The starting design was a 77-residue, three-helix minibinder modelled against a pyridoxamine 5'-phosphate oxidase family protein from Actinomycetes. It lay with its first two helices against the target. All structures and binding effects described here were inferred by computation, not observed.

Target sequence: MATWTMKQLAAKMRGLDMAMLSTHTSRGHIASRPMSNNGEVDYDGSSHYFTWAESRMAKDIERDAKVSIEFQHGTGGDFLFVQVQGTAQLLTSKNAMKDHWHAELDRWFTDGLDTEGLVMIRVDASRISYWSADGDGQITP

Starting binder sequence: MSEEGLTLEELKERVREKMKELRKAVKEYNKKQGDNEEVLDLFDFAQSLLFNAKDSKEARRAFSELIEAMIEYIKER

The two are predicted to dock like this:
Amino acid sequence: MATWTMKQLAAKMRGLDMAMLSTHTSRGHIASRPMSNNGEVDYDGSSHYFTWAESRMAKDIERDAKVSIEFQHGTGGDFLFVQVQGTAQLLTSKNAMKDHWHAELDRWFTDGLDTEGLVMIRVDASRISYWSADGDGQITP
Amino acid sequence: MSEEGLTLEELKERVREKMKELRKAVKEYNKKQGDNEEVLDLFDFAQSLLFNAKDSKEARRAFSELIEAMIEYIKER
Repeated sequence: MATWTMKQLAAKMRGLDMAMLSTHTSRGHIASRPMSNNGEVDYDGSSHYFTWAESRMAKDIERDAKVSIEFQHGTGGDFLFVQVQGTAQLLTSKNAMKDHWHAELDRWFTDGLDTEGLVMIRVDASRISYWSADGDGQITP
Repeated sequence: MSEEGLTLEELKERVREKMKELRKAVKEYNKKQGDNEEVLDLFDFAQSLLFNAKDSKEARRAFSELIEAMIEYIKER
């Protein structure tokens, strides 16, 4: 099977809610935590997450912007693993954040975009690897 | 005073208030002691729980109690 296009990858990824975001710690290790991408946006090579400036992930990214994102699911002999190697940016502009704000976030960030210490993490993929029942490949978006 | 009589929405608000207190405790710790890997791990864990916890009164009470324990731990370090 030929290497997937970004559109084919996005179709396979549709409906995935959870990913692991991995960052570099100050001691040279990797810290990872689950993050929701809300599952409603077709993947186009960029991911957006919200956190507070005091979080480990925000502190780690300030120090070292290289990150990875891992997606996974497997059902009925149809499995998918995706690893994204990317570069993260911390964004605090309300204009930058409003296009990626989801109503579910109001449950956690009650002041919305006006939340004190709110930061958006934007990850732009530089290399994507996938493993699936239909084959393996890499994409440079 | 007691959380037994609170609605789910009131318990959610309590959790959000506890998260603000945790954030403040982390800020105060980092200002005084510098960034600490263990303290940063606690905050990441709390945020992950906040975003992935089920919407039930029992889960929200448990999460609120856990956050309080984290705050006490950070303040006593």

Binder helix 2 supplied most contacts. Its E37, D41 and D44 formed salt bridges with target R56 or R33, while F43, Q47, L50 and F51 lay against a surface that included target W52, W108 and F109. From helix 1, M19 met target W52, and R23 and K27 reached target E54. Each mutant was made from the best design so far, the incumbent, and compared with it.

For the S48E mutant, predicted affinity stayed level with the starting design. The helix 2 serine had only grazed target P34, and the glutamate found no lasting partner, so little was lost or gained. The mutation was not kept.

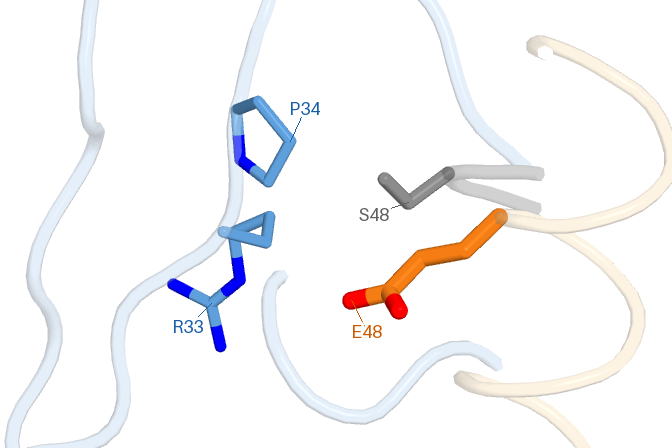
S48E near target R33 and P34, with the old side chain in gray, the new one in orange and target residues in blue. Only one of the repeated predictions is pictured each time, with dashes for its possible hydrogen bonds; only those that persist from model to model count as bonds in the text.

For N52F, the computed strength of binding grew greatly. The helix 2 asparagine had made only glancing contact with target M18 and P34, whereas the phenylalanine rested against both and extended to target M35 and S36. A large nonpolar ring probably buried a patch that the small amide had left mostly uncovered. This mutant became the incumbent.

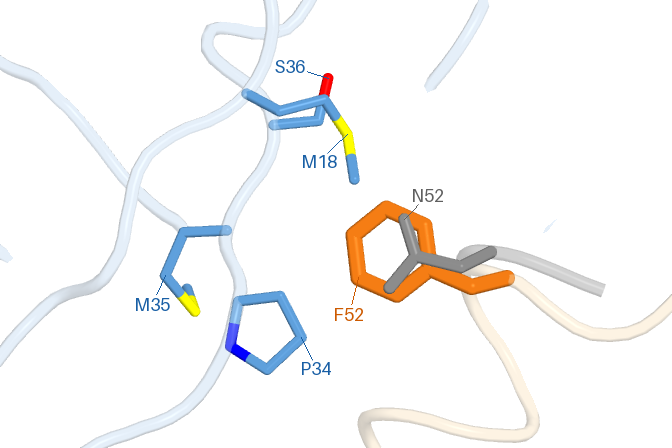
N52F with target M18, P34, M35 and S36.

With D41T/S48R applied, predicted binding was sharply reduced, and the binder could no longer be placed reliably. Binder D41 had formed a salt bridge with target R56, and S48 had rested on target P34. Removing an acid and adding a base beside an arginine-rich surface was plausibly unfavorable, but neither mutation was tested alone. Both were discarded.

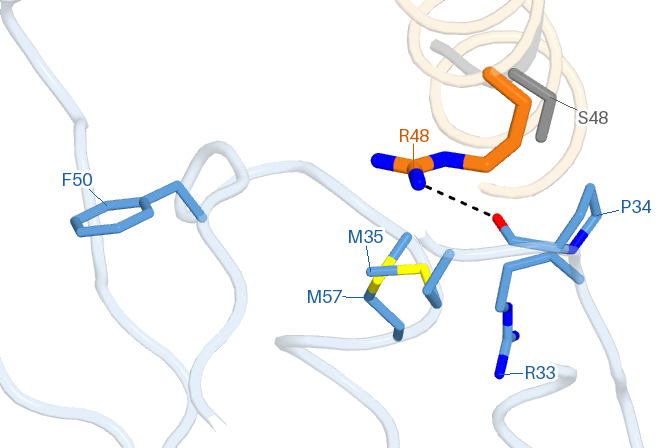
S48R with target R33, P34, M35, F50 and M57.

For S48Y/F52M, modelled affinity fell, and the incumbent stood. The tyrosine preserved the serine's contact with target P34, but the methionine held none of the ring's contacts with target M18, P34, M35 and S36. A salt bridge from binder D35 to target K59 also disappeared. Loss of the ring seemed the likelier cause, although the tyrosine may have contributed.

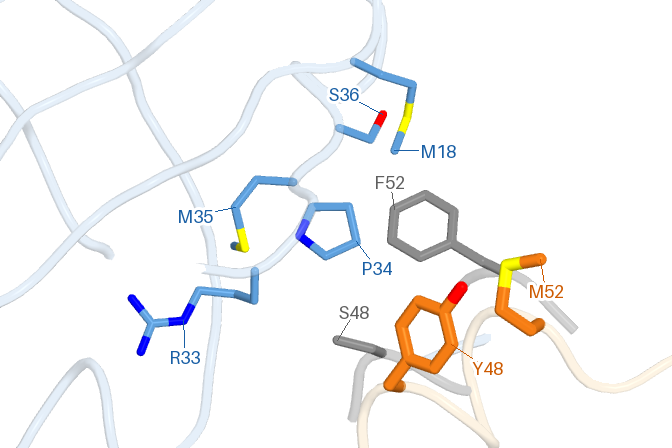
F52M and S48Y with target M18, R33, P34, M35 and S36.

For N30R/L40G, the predicted strength of binding grew. On helix 1, the asparagine had scarcely reached target K59; the longer arginine lay against it and hydrogen-bonded to the backbone of target E54. On helix 2, the glycine gave up most of the leucine's contact with target R56 and K59. Binder K27 gained a salt bridge to target E54, and binder E37 drew on further contacts with target R27 and R56. The smaller residue may have let its neighbors settle, but the two effects could not be separated. The pair was carried forward.

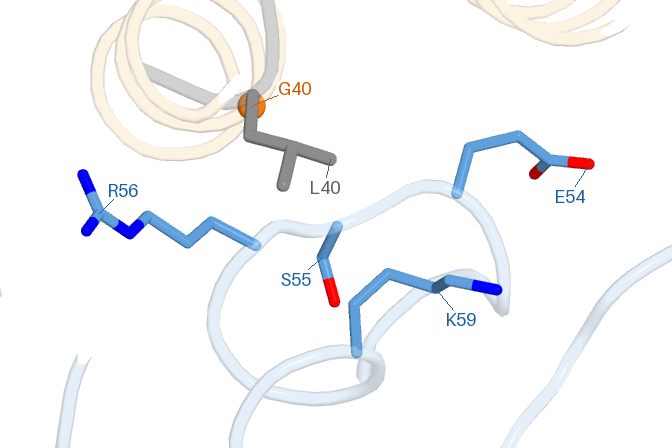
L40G with target E54, S55, R56 and K59.

With F51W applied, computed binding was reduced. The tryptophan retained the phenylalanine's contacts with target W108 and F109 and added target M35, F50 and T51. However, binder M19 left target W52, and binder E37 and Q47 lost hydrogen bonds to the target backbone. The bulkier ring apparently displaced the binder, and it was rejected.

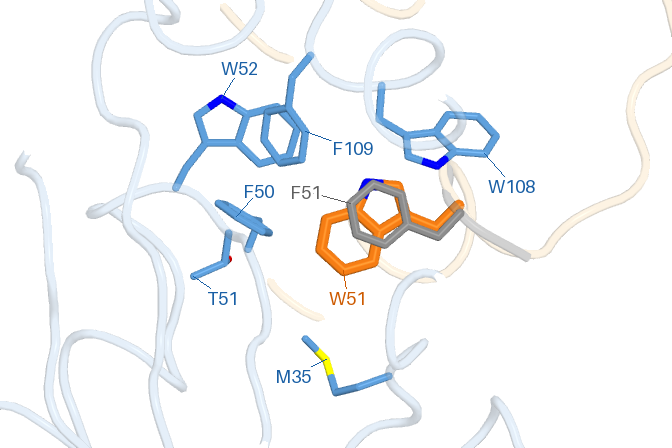
F51W with target M35, F50, T51, W52, W108 and F109.

For F43A, predicted affinity fell steeply. The helix 2 phenylalanine had covered target W52, E54 and S55, whereas alanine reached only the tryptophan. Binder R23 also lost its salt bridge to target E54 and its hydrogen bond to the backbone of target E116. Bulk here thus appeared both to fill the interface and to support nearby polar contacts. F43 was retained.

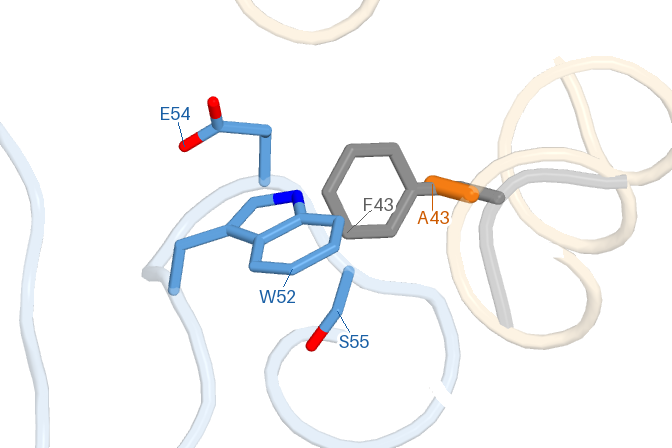
F43A with target W52, E54 and S55.

For S48T/L50M, the modelled strength of binding persisted. Threonine met target P34 as serine had, and methionine took over the leucine's contacts with target W52 and W108. A few peripheral contacts lapsed, but these conservative replacements seemed to do much the same work. The incumbent was unchanged.

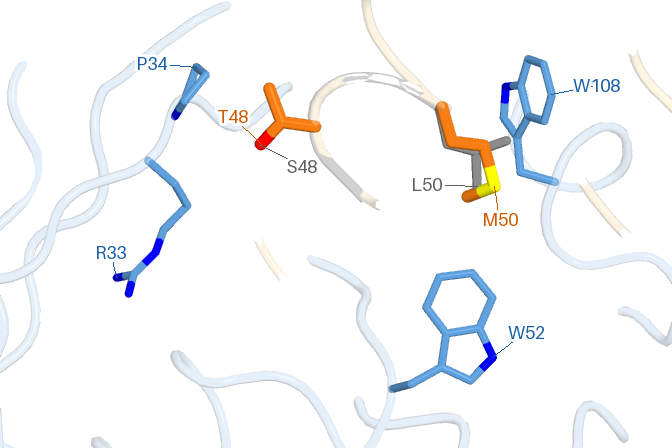
L50M and S48T with target R33, P34, W52 and W108.

With K27H/F43S applied, predicted binding was greatly reduced, and the pair was dropped. Histidine exchanged the lysine's salt bridge to target E54 for a hydrogen bond, while serine kept only a faint contact with target S55. As with F43A, binder R23 lost its salt bridge to target E54. This resemblance pointed to the small residue at position 43, without excluding a cost from the histidine.

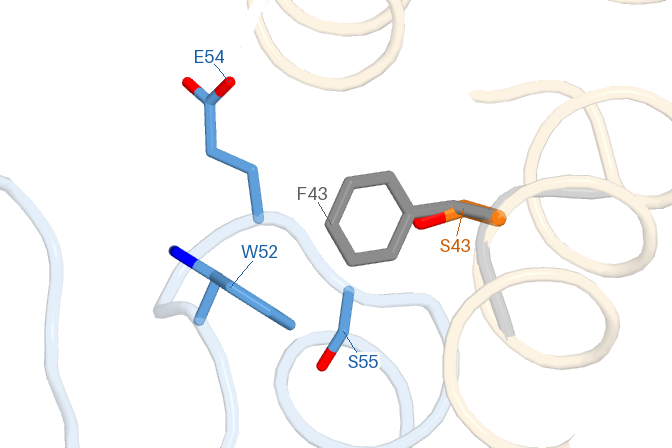
F43S with target W52, E54 and S55.

For D55P, computed affinity stayed level. The aspartate, in the loop after helix 2, had formed a salt bridge with target R107, and the proline had no stable partner. That ion pair evidently contributed little, as is common for those exposed to water. The mutation was not adopted.

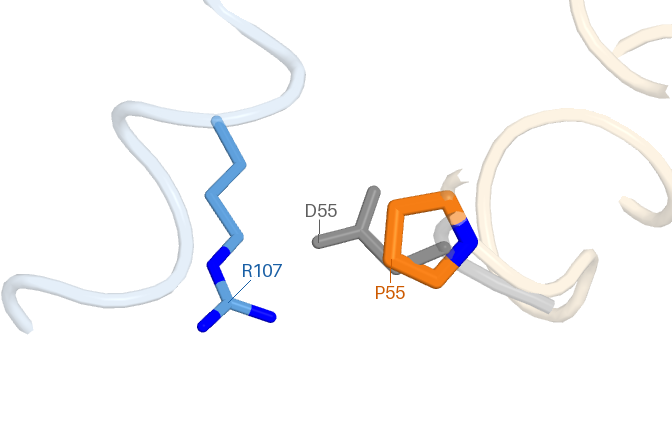
D55P near target R107.

For M1P/K12M, the predicted strength of binding persisted. Neither residue at the binder's N-terminus engaged the target. On helix 1, the lysine had sat near the like charge of target R107, and the methionine instead rested on target W108. Binder L50 meanwhile lost contact with target W52, which may have offset any benefit. The incumbent stood.

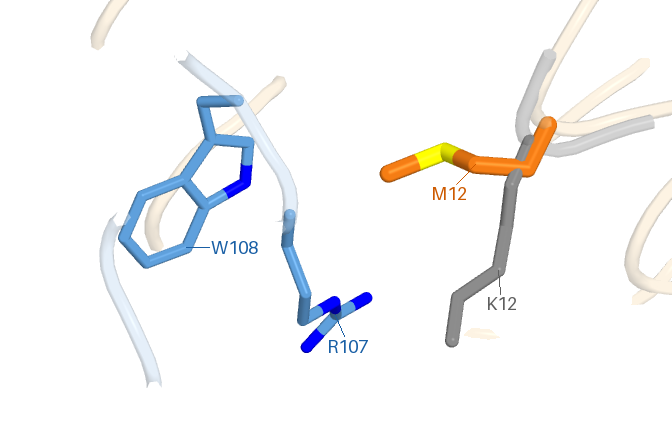
K12M with target R107 and W108.

With Q47N/F52L applied, modelled binding was strongly reduced. The glutamine had hydrogen-bonded to target T51 and the backbone of target F50, and the shorter asparagine made neither bond. Leucine merely brushed target P34, leaving the rest of the ring's patch vacant. Both side chains probably lacked the necessary reach, and neither was kept.

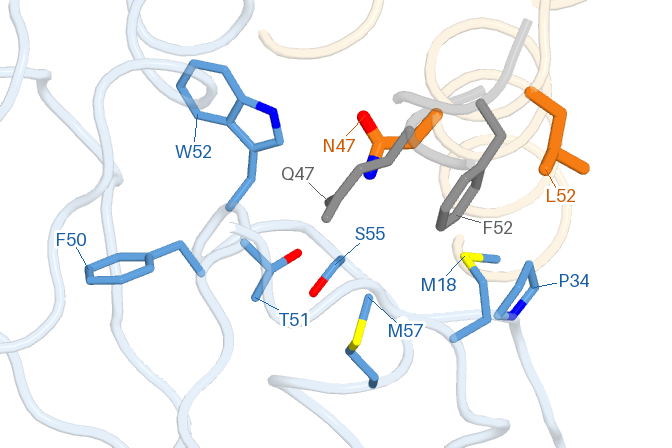
Q47N and F52L with target M18, P34, F50, T51, W52, S55 and M57.

For E37I/F52M, predicted affinity fell. The glutamate had hydrogen-bonded to the loop at target S26 and R27 and formed a salt bridge with target R56. Isoleucine still lay against both arginines but made none of these polar bonds. Methionine reached target M18 and P34 but missed M35 and S36. Either loss could have explained the decline, and the pair was rejected.

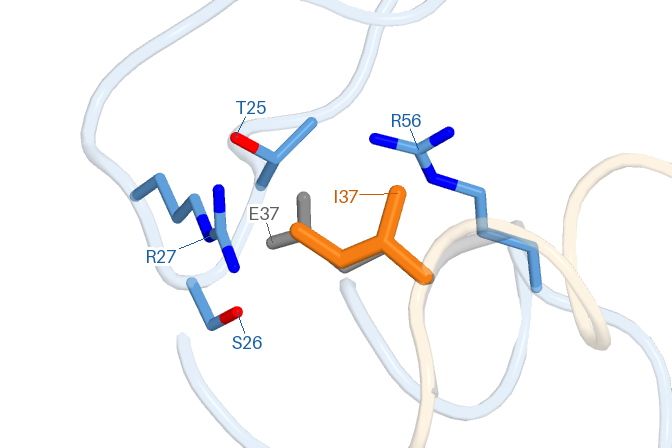
E37I with target T25, S26, R27 and R56.

For E37R/D44N, the computed strength of binding shrank drastically, and no dependable binding arrangement emerged. Binder D44 had paired with target R33 and accepted hydrogen bonds from the backbone of target R56 and M57. Neutralizing it while reversing the charge at position 37 probably destroyed the electrostatic match to the target's arginines. Both acids were retained.

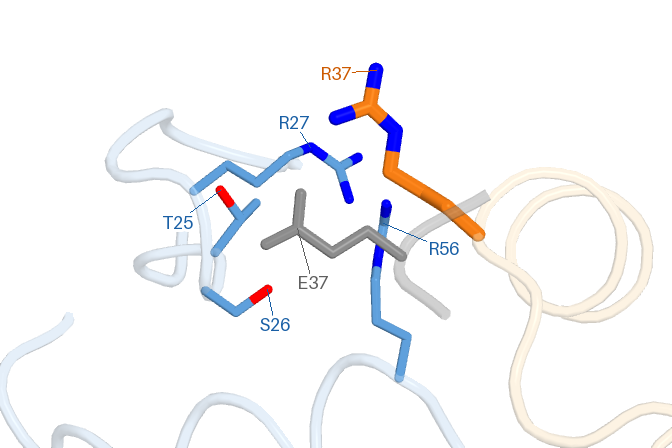
E37R with target T25, S26, R27 and R56.

With L50R/F52L applied, predicted binding was reduced. Arginine kept the contact of binder L50 with target W108 but not with target W52, and the leucine at position 52 found no consistent partner. Binder F51 moved from target W108 and F109 toward target M18 and P34, suggesting that this end of the helix had shifted. Neither mutation was carried forward.

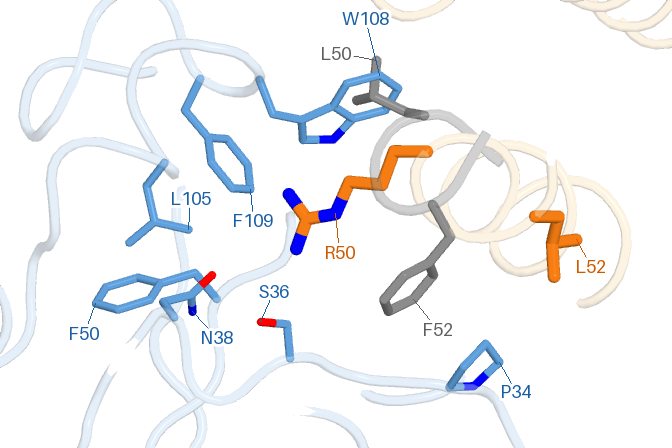
L50R and F52L with target P34, S36, N38, F50, L105, W108 and F109.

For R30I/F43I, modelled affinity stayed level, and the incumbent was unchanged. Isoleucine at position 30 lost the arginine's hydrogen bond to the backbone of target E54. At position 43, it left target W52 but still covered target E54 and S55, while binder G40 gained a backbone hydrogen bond to target R56. Given the alanine and serine results, position 43 seemed to need nonpolar bulk more than aromaticity.

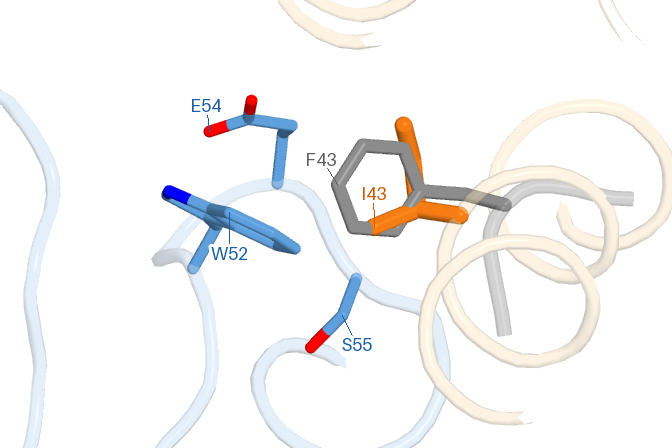
F43I with target W52, E54 and S55.

For F51M/D55W, the predicted strength of binding persisted. Methionine maintained the phenylalanine's contacts with target W108 and F109, presumably fitting where the larger tryptophan had not. At position 55, tryptophan gave up the salt bridge to target R107 and only skimmed target W108. The pair was not kept.

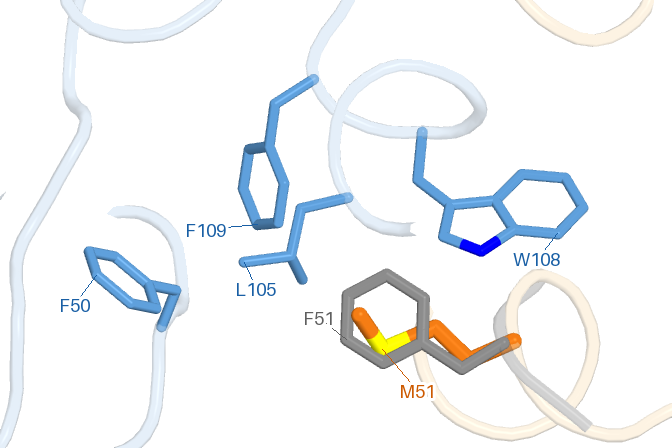
F51M with target F50, L105, W108 and F109.

With K12M/R60F applied, computed binding was enhanced. Binder K12 on helix 1 and R60 on helix 3 had both lain near target R107, and both replacements rested on target W108. Like-charge repulsion was plausibly exchanged for hydrophobic burial. Because K12M had brought no gain alongside M1P, the benefit probably came from R60F or from the combination. This mutant became the incumbent.

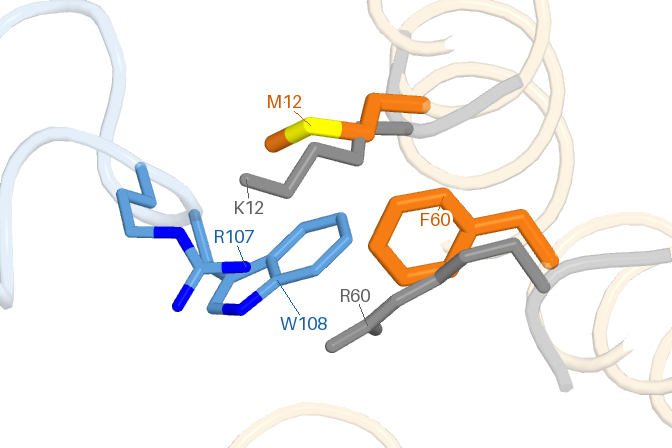
K12M and R60F with target R107 and W108.

The best design overall therefore carried K12M/N30R/L40G/N52F/R60F. Its interface was modelled with confidence, and it was predicted to bind far better than the starting design.

Final binder sequence: MSEEGLTLEELMERVREKMKELRKAVKEYRKKQGDNEEVGDLFDFAQSLLFFAKDSKEAFRAFSELIEAMIEYIKER

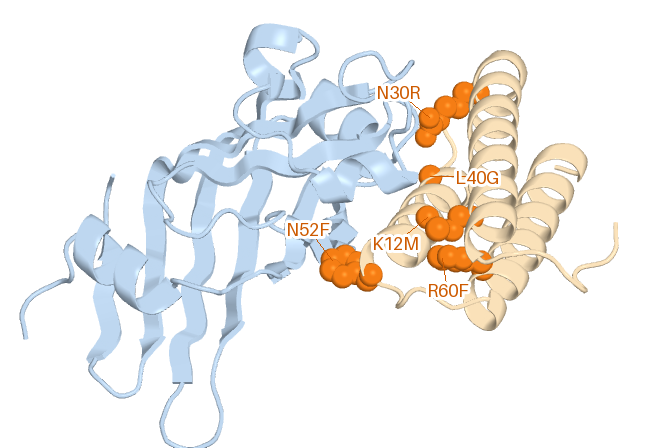
The final complex, with the target in pale blue, the binder in pale orange and side chains that differ from the start as orange spheres.

Overall, the predictions favored a binder with an acidic stretch of helix followed by a closely fitted hydrophobic one. Binder E37, D41 and D44 matched the basic surface around target R33 and R56, and every mutant that removed any of these acids fared worse, though each carried more than one mutation. Phenylalanine was preferred at position 52, over target M18 to S36's shared patch with P34 and M35. Position 43 called for a bulky nonpolar residue and position 51 for phenylalanine or methionine, while leucine or methionine served at 50. Glutamine at 47 reached hydrogen-bond partners at target F50 and T51, and binder R23 and K27 complemented target E54. Nonpolar residues at 12 and 60 were favored together around target W108, as was arginine at 30 paired with glycine at 40. Positions 1 and 55 were tolerant, and 48 accepted glutamate or threonine. The predictions argued against small residues at 43, tryptophan at 51, replacing the ring at 52 with leucine or methionine, and added positive charge facing target R33 and R56.